The spore coat protein U domain-containing protein of Enterobacteriaceae offered a chemically mixed site: a leucine-rich loop with polar backbone groups, bordered by aromatic rings, arginines and aspartates. A binder had to cover the nonpolar surface while compensating any polar groups it shielded from water.

Target sequence: MAIFTMLLSNKSISTTVQASFKISEHIFNGCQISQKKEIDFGNLSIAELVDKRPVAVGEIDVCCTPGVVIGVTLDGGKAASNNQRNMQTPDHKLLSYDIFFDPAYTLLWPPNLNHEYSEATSEPIAIPLYARLDTHNSIPKTGNYQDVINVTVKY

Starting nanobody sequence: EVQLVESGGGLVQPGGSLTLSCAASGFDFSISSMAWYRQAPGKKRELVAGIYKDEPPSYADSVKGRFTISRDNAKNSVYLQMNSLRAEDTAVYYCAAVVWDLVLGQWGLYWGQGTLVTVSS

In silico complex, binder last:
Amino acid sequence: MAIFTMLLSNKSISTTVQASFKISEHIFNGCQISQKKEIDFGNLSIAELVDKRPVAVGEIDVCCTPGVVIGVTLDGGKAASNNQRNMQTPDHKLLSYDIFFDPAYTLLWPPNLNHEYSEATSEPIAIPLYARLDTHNSIPKTGNYQDVINVTVKY
Amino acid sequence: EVQLVESGGGLVQPGGSLTLSCAASGFDFSISSMAWYRQAPGKKRELVAGIYKDEPPSYADSVKGRFTISRDNAKNSVYLQMNSLRAEDTAVYYCAAVVWDLVLGQWGLYWGQGTLVTVSS
């Protein structure tokens, strides 16, 4: 004999995790930073978070005086702990994520690591940001998760 | 001091095999992000294969099925087994690591000196 129990949904608001972050710019002497693509994981169901590690690719453009070699650093965001980046809800629930240098998600871009780019030209340098959620052993609670990353360009 | 030392490069014929080694020291090998990159003359340095923590390895499309990256934490070493080599694989191969530098107390990106692989008949 099989018994089926139906659970009533007690949520009339989103049952998904929404995760995105903004880039905050620091401009020094003849460089401009623009955010061409926000890192946006979109609306994710809890099932997607359990079964997958969702990815999102952002992009910033850096335009500097031609002929300079530039360095770019990313901070840890607003809710970093032990060098782990986290997005958070307004009531401070956390969702961990990492940023990588490469589209295969193998070489980590940790907080405050400087990465040098080739000499600037008159065209912007496109810098992709390869982000991936880290949901290891925990299932995040529903909510709207956000973070803010400060980008610093040095030359 | 963080050090990465590559070895195992050389001259091989097309279809041949080589194993590259990267001996690492000066950081906690088990929590690092490690990768092989290569740079052919006149080209930008490109990812070949990488390992992040205990995750399955990742590969560039051009080497999938031919190259295998592996890690031996007891020997603090990363290996790249290269099979079915082609002329297009000719490059200087670099070991790269993103690690917490124990001496400086900060994150760092470190590169080895490179080892030359030449594939020609």

Residues are numbered sequentially along each chain, not by an antibody scheme. All structures and outcomes came from a model that predicts and rates interfaces, and none was confirmed by experiment. Each variant was compared with the reference, the best design up to that point.

## Round 1: I51Y + E55Q

Both substitutions fell in CDR2, where I51 grazed target T106 and E55 formed salt bridges with target R53 and R132. The variant ranked better and became the reference. Y51 remained peripheral, while Q55 hydrogen-bonded to the same arginines. A neutral amide apparently sufficed there, although the gain could not be assigned to either substitution.

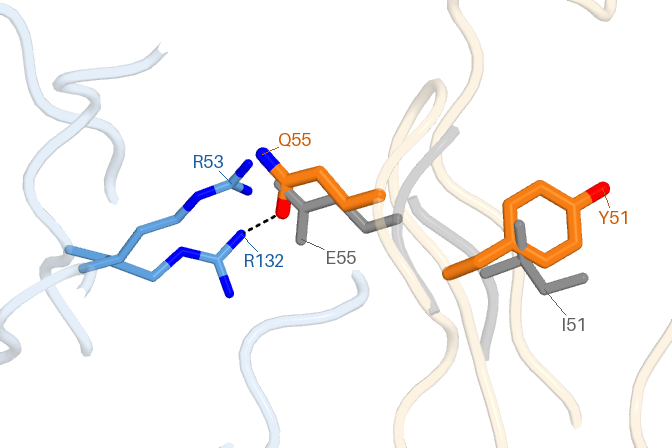
I51Y + E55Q is shown with old side chains in gray, new ones in orange, and target R53 and R132 in blue. Here and below, any dashes link polar atoms that lie close in one sampled model; the text follows the consensus of the predictions, so the two can differ.

## Round 2: Y51I + S58G

Binder position 51, still skimming target T106, returned to isoleucine, and glycine replaced CDR2 S58, which had hydrogen-bonded to the backbone of target A104. The pair came out ahead in the prediction and was carried forward. G58 only brushed target A104 and T106, and I51 stayed marginal. The serine's bond seemed dispensable, but the contacts did not explain the improvement.

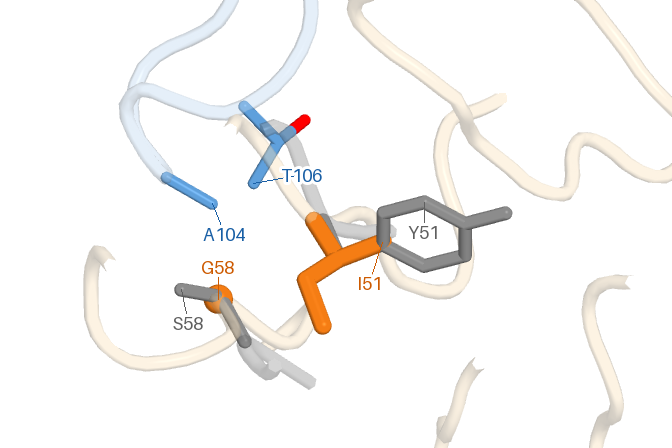
Y51I + S58G is shown beside target A104 and T106.

## Round 3: W107M + G108F

In CDR3, W107 lay against target N83, L108 and P110, while G108 just reached target L113. The variant scored far below the reference and was dropped. No reliable pose emerged. Losing the broad indole surface or crowding the glycine position could each have been responsible.

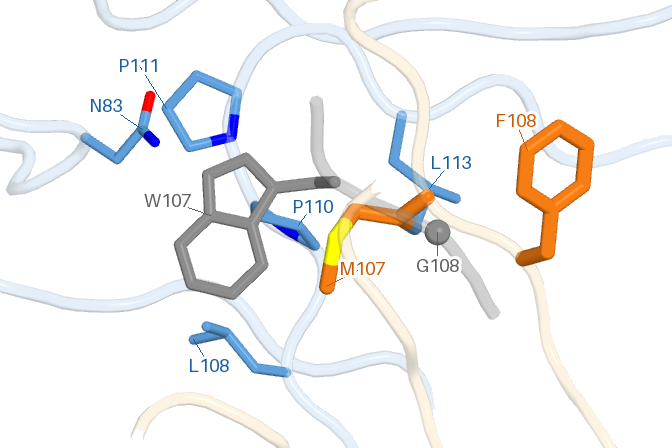
W107M + G108F is shown with target N83, L108, P110, P111 and L113.

## Round 4: K53L

Binder K53, in CDR2, had no consistent contact with the target. Leucine left the ranking essentially unchanged, and the reference stood. It found no lasting partner either, which suggested that this side chain contributed little.

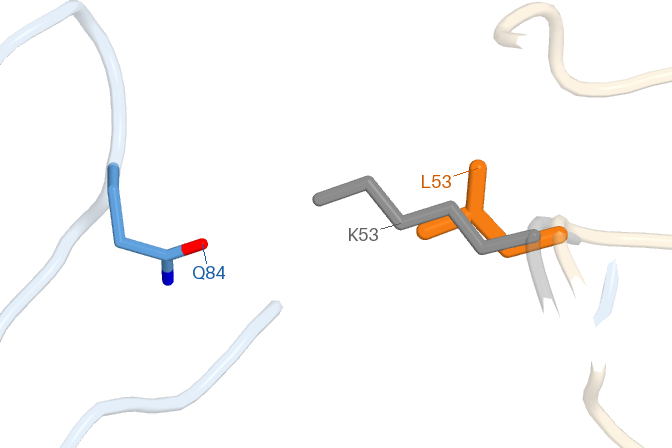
K53L is shown near target Q84.

## Round 5: S33T

CDR1 S33 hydrogen-bonded to the backbone of target T106 and L108 and nestled against target L107 and L108. The threonine variant was a far poorer predicted binder and was set aside. T33 touched target L107 without making the backbone bonds, and binder V98 lost contact with target L108. The added methyl group probably kept the hydroxyl from lining up with the backbone.

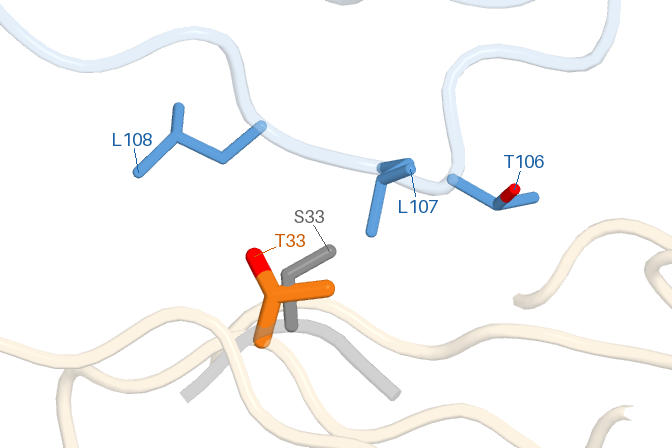
S33T is shown with target T106, L107 and L108.

## Round 6: S33R + D54S

Arginine replaced the binder's backbone-bonding S33, and serine replaced CDR2 D54, which had no regular target partner. The variant ranked far worse and was discarded. It could not be placed confidently on the target. A long, charged side chain plausibly did not fit against the loop, though its effect was not separated from that of D54S.

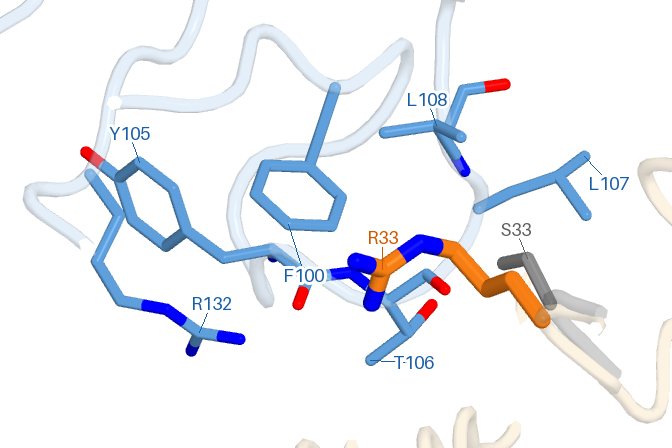
S33R is overlaid on the earlier design's pose, with target F100, Y105, T106, L107, L108 and R132.

## Round 7: I51T + Q55E

Binder I51 lay at the margin near target T106, while Q55 rested on target R53 and hydrogen-bonded to target R132. The variant came out about level with the reference, which was retained. T51 remained marginal, and E55 formed a salt bridge with target R53 and a hydrogen bond with target H136. Restoring the charge brought no evident benefit in this pairing, perhaps because desolvating a carboxylate offset the attraction.

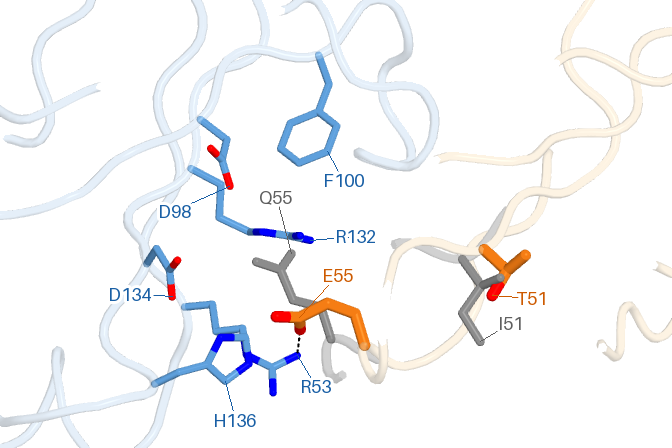
I51T + Q55E is shown with target R53, D98, F100, R132, D134 and H136.

## Round 8: S33N + V98A

Binder S33 held the target loop's backbone, and CDR3 V98 sat among target L107, L108, P110 and L113. The pair fell far behind in the prediction and was not kept. No dependable pose was obtained. Asparagine may have disturbed the backbone bonding while alanine left the hydrophobic patch poorly covered.

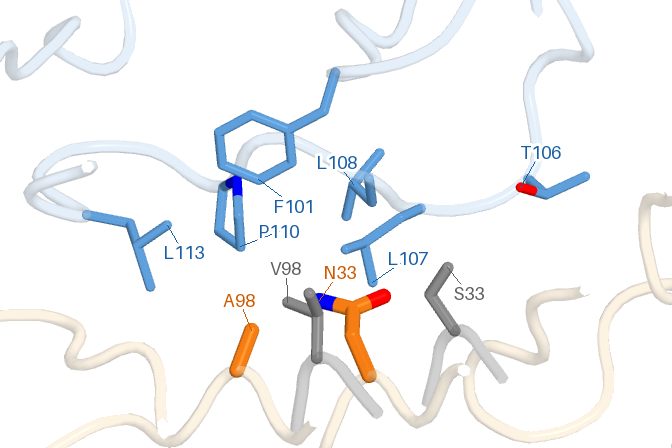
S33N + V98A is shown with target F101, T106, L107, L108, P110 and L113.

## Round 9: A97I

A97, near the base of CDR3, made only glancing contact with target L107. Isoleucine was expected to enhance affinity, and this variant became the reference. I97 itself had no persistent target contact, but binder Y52 gained a hydrogen bond to target D98 and packing against target D98 and T106. The benefit was probably indirect, with the larger side chain supporting the binding loops from within the nanobody.

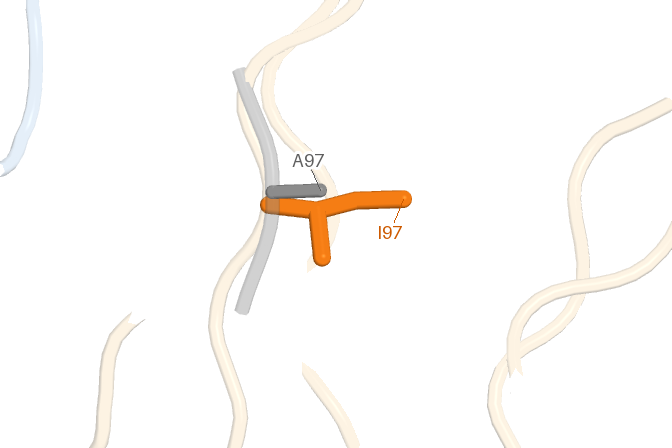
A97I is shown with no target residue near enough to draw.

## Round 10: Y52R

CDR2 Y52 hydrogen-bonded to target D98 and laid its ring against target F100, T106 and L108. Arginine scored far below the reference and was rejected. R52 formed a salt bridge with target D98 and still met target F100, but it sat near the positive charge of target R132. Binder Q55, W100 and W107 also lost packing contacts. Repulsion and the missing ring likely outweighed the new ion pair.

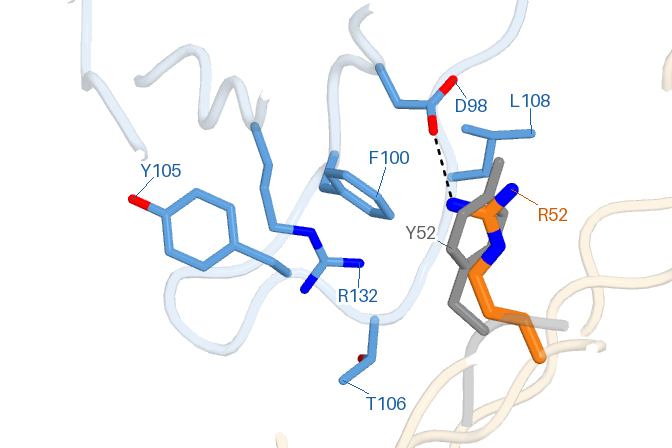
Y52R is shown with target D98, F100, Y105, T106, L108 and R132.

## Round 11: G58V

Binder G58 lightly touched target A104 and T106. Valine ranked worse, so glycine stayed. V58 pressed against target T106 and some contacts appeared elsewhere, but binder S33 lost its bond to the T106 backbone. Binder Y52 also parted from target T106, and framework L47 from target D102. The branched side chain seemed to shift the binder away from more valuable interactions.

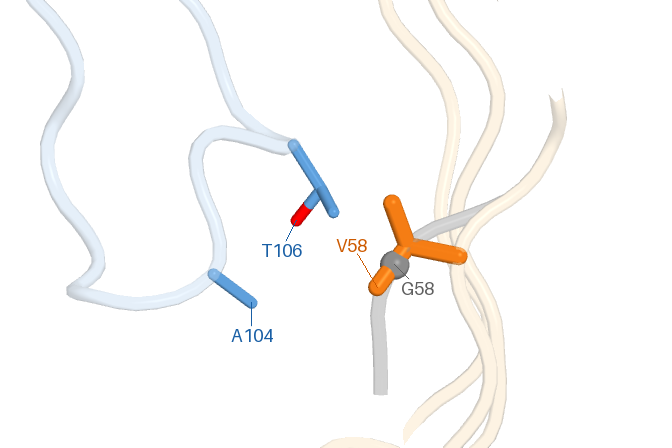
G58V is shown beside target A104 and T106.

## Round 12: S33W + Y52V

This round altered both binder S33, bonded to the target loop's backbone, and Y52, which reached from target D98 to L108. The result was a far poorer predicted binder, and the reference held. Its placement on the target was uncertain. Tryptophan was probably too bulky at position 33, and valine could supply neither tyrosine's ring nor its hydroxyl.

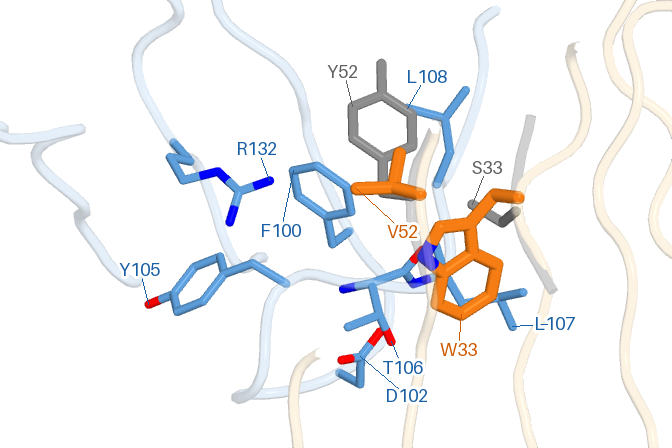
S33W + Y52V is overlaid on the earlier design's pose, with target F100, D102, Y105, T106, L107, L108 and R132.

## Round 13: S33L

Leucine alone replaced binder S33, removing the hydroxyl next to the backbone of target T106 and L108. The substitution was expected to reduce affinity sharply and was not adopted. The model settled on no convincing pose. Despite the neighboring target leucines, this position appeared to need small size and polarity more than hydrophobic surface.

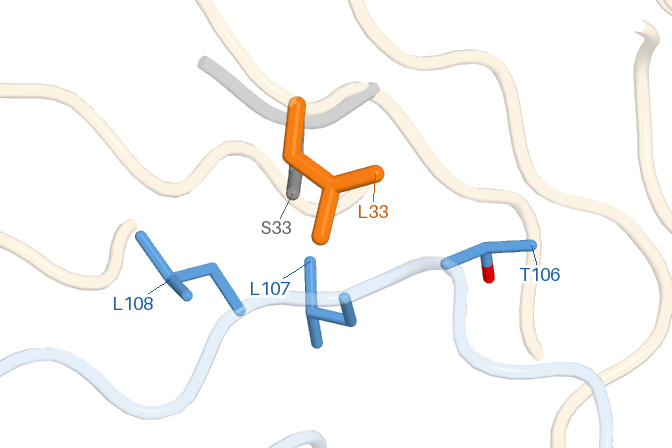
S33L is overlaid on the earlier design's pose, with target T106, L107 and L108.

## Round 14: Y52F + G58N

The binder lost the Y52 hydroxyl that bonded to target D98 and gained a side chain at G58, which had skirted target A104 and T106. The variant came out behind in the prediction and was dropped. F52 kept most of the ring packing without the hydrogen bond, while N58 bonded to the backbone of target A104. Binder V98 and L109 lost contact with target L108 and L107, respectively. The new bond apparently did not repay these losses, though either substitution could have caused the decline.

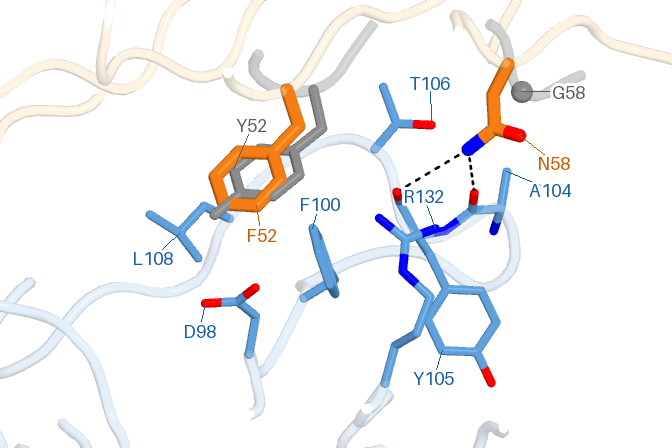
Y52F + G58N is shown with target D98, F100, A104, Y105, T106, L108 and R132.

## Round 15: S33N + Y52F

These substitutions changed binder S33, the partner of the target T106 and L108 backbone, and Y52, the partner of target D98. The variant ranked worse, leaving the reference in place. N33 kept the bond to target T106 but not to L108, and F52 kept its packing but not the bond to D98. Binder V98 and L109 again lost leucine contacts. Weakened hydrogen bonding was a likely cause. The decline was milder than with S33N + V98A, hinting that V98 mattered, although the references differed.

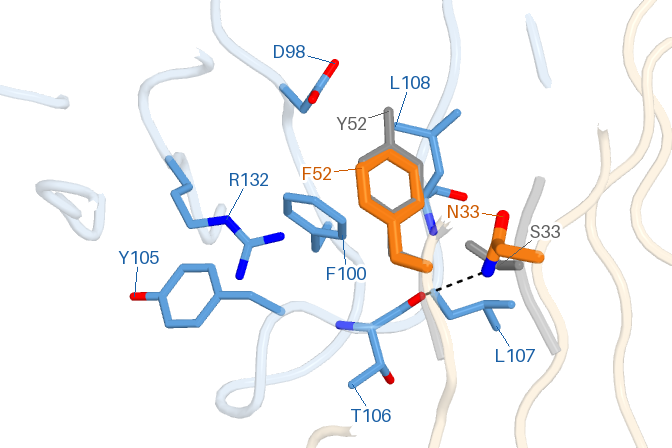
S33N + Y52F is shown with target D98, F100, Y105, T106, L107, L108 and R132.

## What the predictions favored

The best design was the round 9 variant, which differed from the start by E55Q + S58G + A97I. It ranked far better than the starting nanobody, and its interface was predicted with confidence.

Final sequence: EVQLVESGGGLVQPGGSLTLSCAASGFDFSISSMAWYRQAPGKKRELVAGIYKDQPPGYADSVKGRFTISRDNAKNSVYLQMNSLRAEDTAVYYCAIVVWDLVLGQWGLYWGQGTLVTVSS

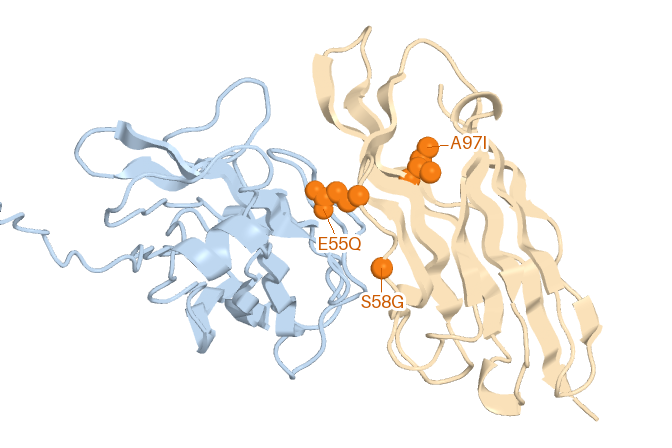
The final complex is shown with the target in pale blue, the binder in pale orange, and side chains that differ from the start as orange spheres.

The predictions favored a binder that hydrogen-bonded to the backbone of the target's T106 to L108 stretch and enclosed its leucines. Binder position 33 called for serine, since every larger replacement fell behind, alone or paired. Position 52 called for tyrosine, with a ring for target F100 and L108 and a hydroxyl for target D98. In CDR3, V98 and W107 supplied hydrophobic cover around target L108 and P110, although neither was varied alone.

At the edges, the preferred binder had glutamine at 55 facing the target arginines, with no demonstrated need for a negative charge, along with glycine at 58 and a supporting isoleucine at 97. Binder positions 51 and 53 appeared tolerant. The predictions argued against bulk at 33, a branched side chain at 58, positive charge at 52 beside target R132, and combinations that trimmed the hydrophobic face of CDR3.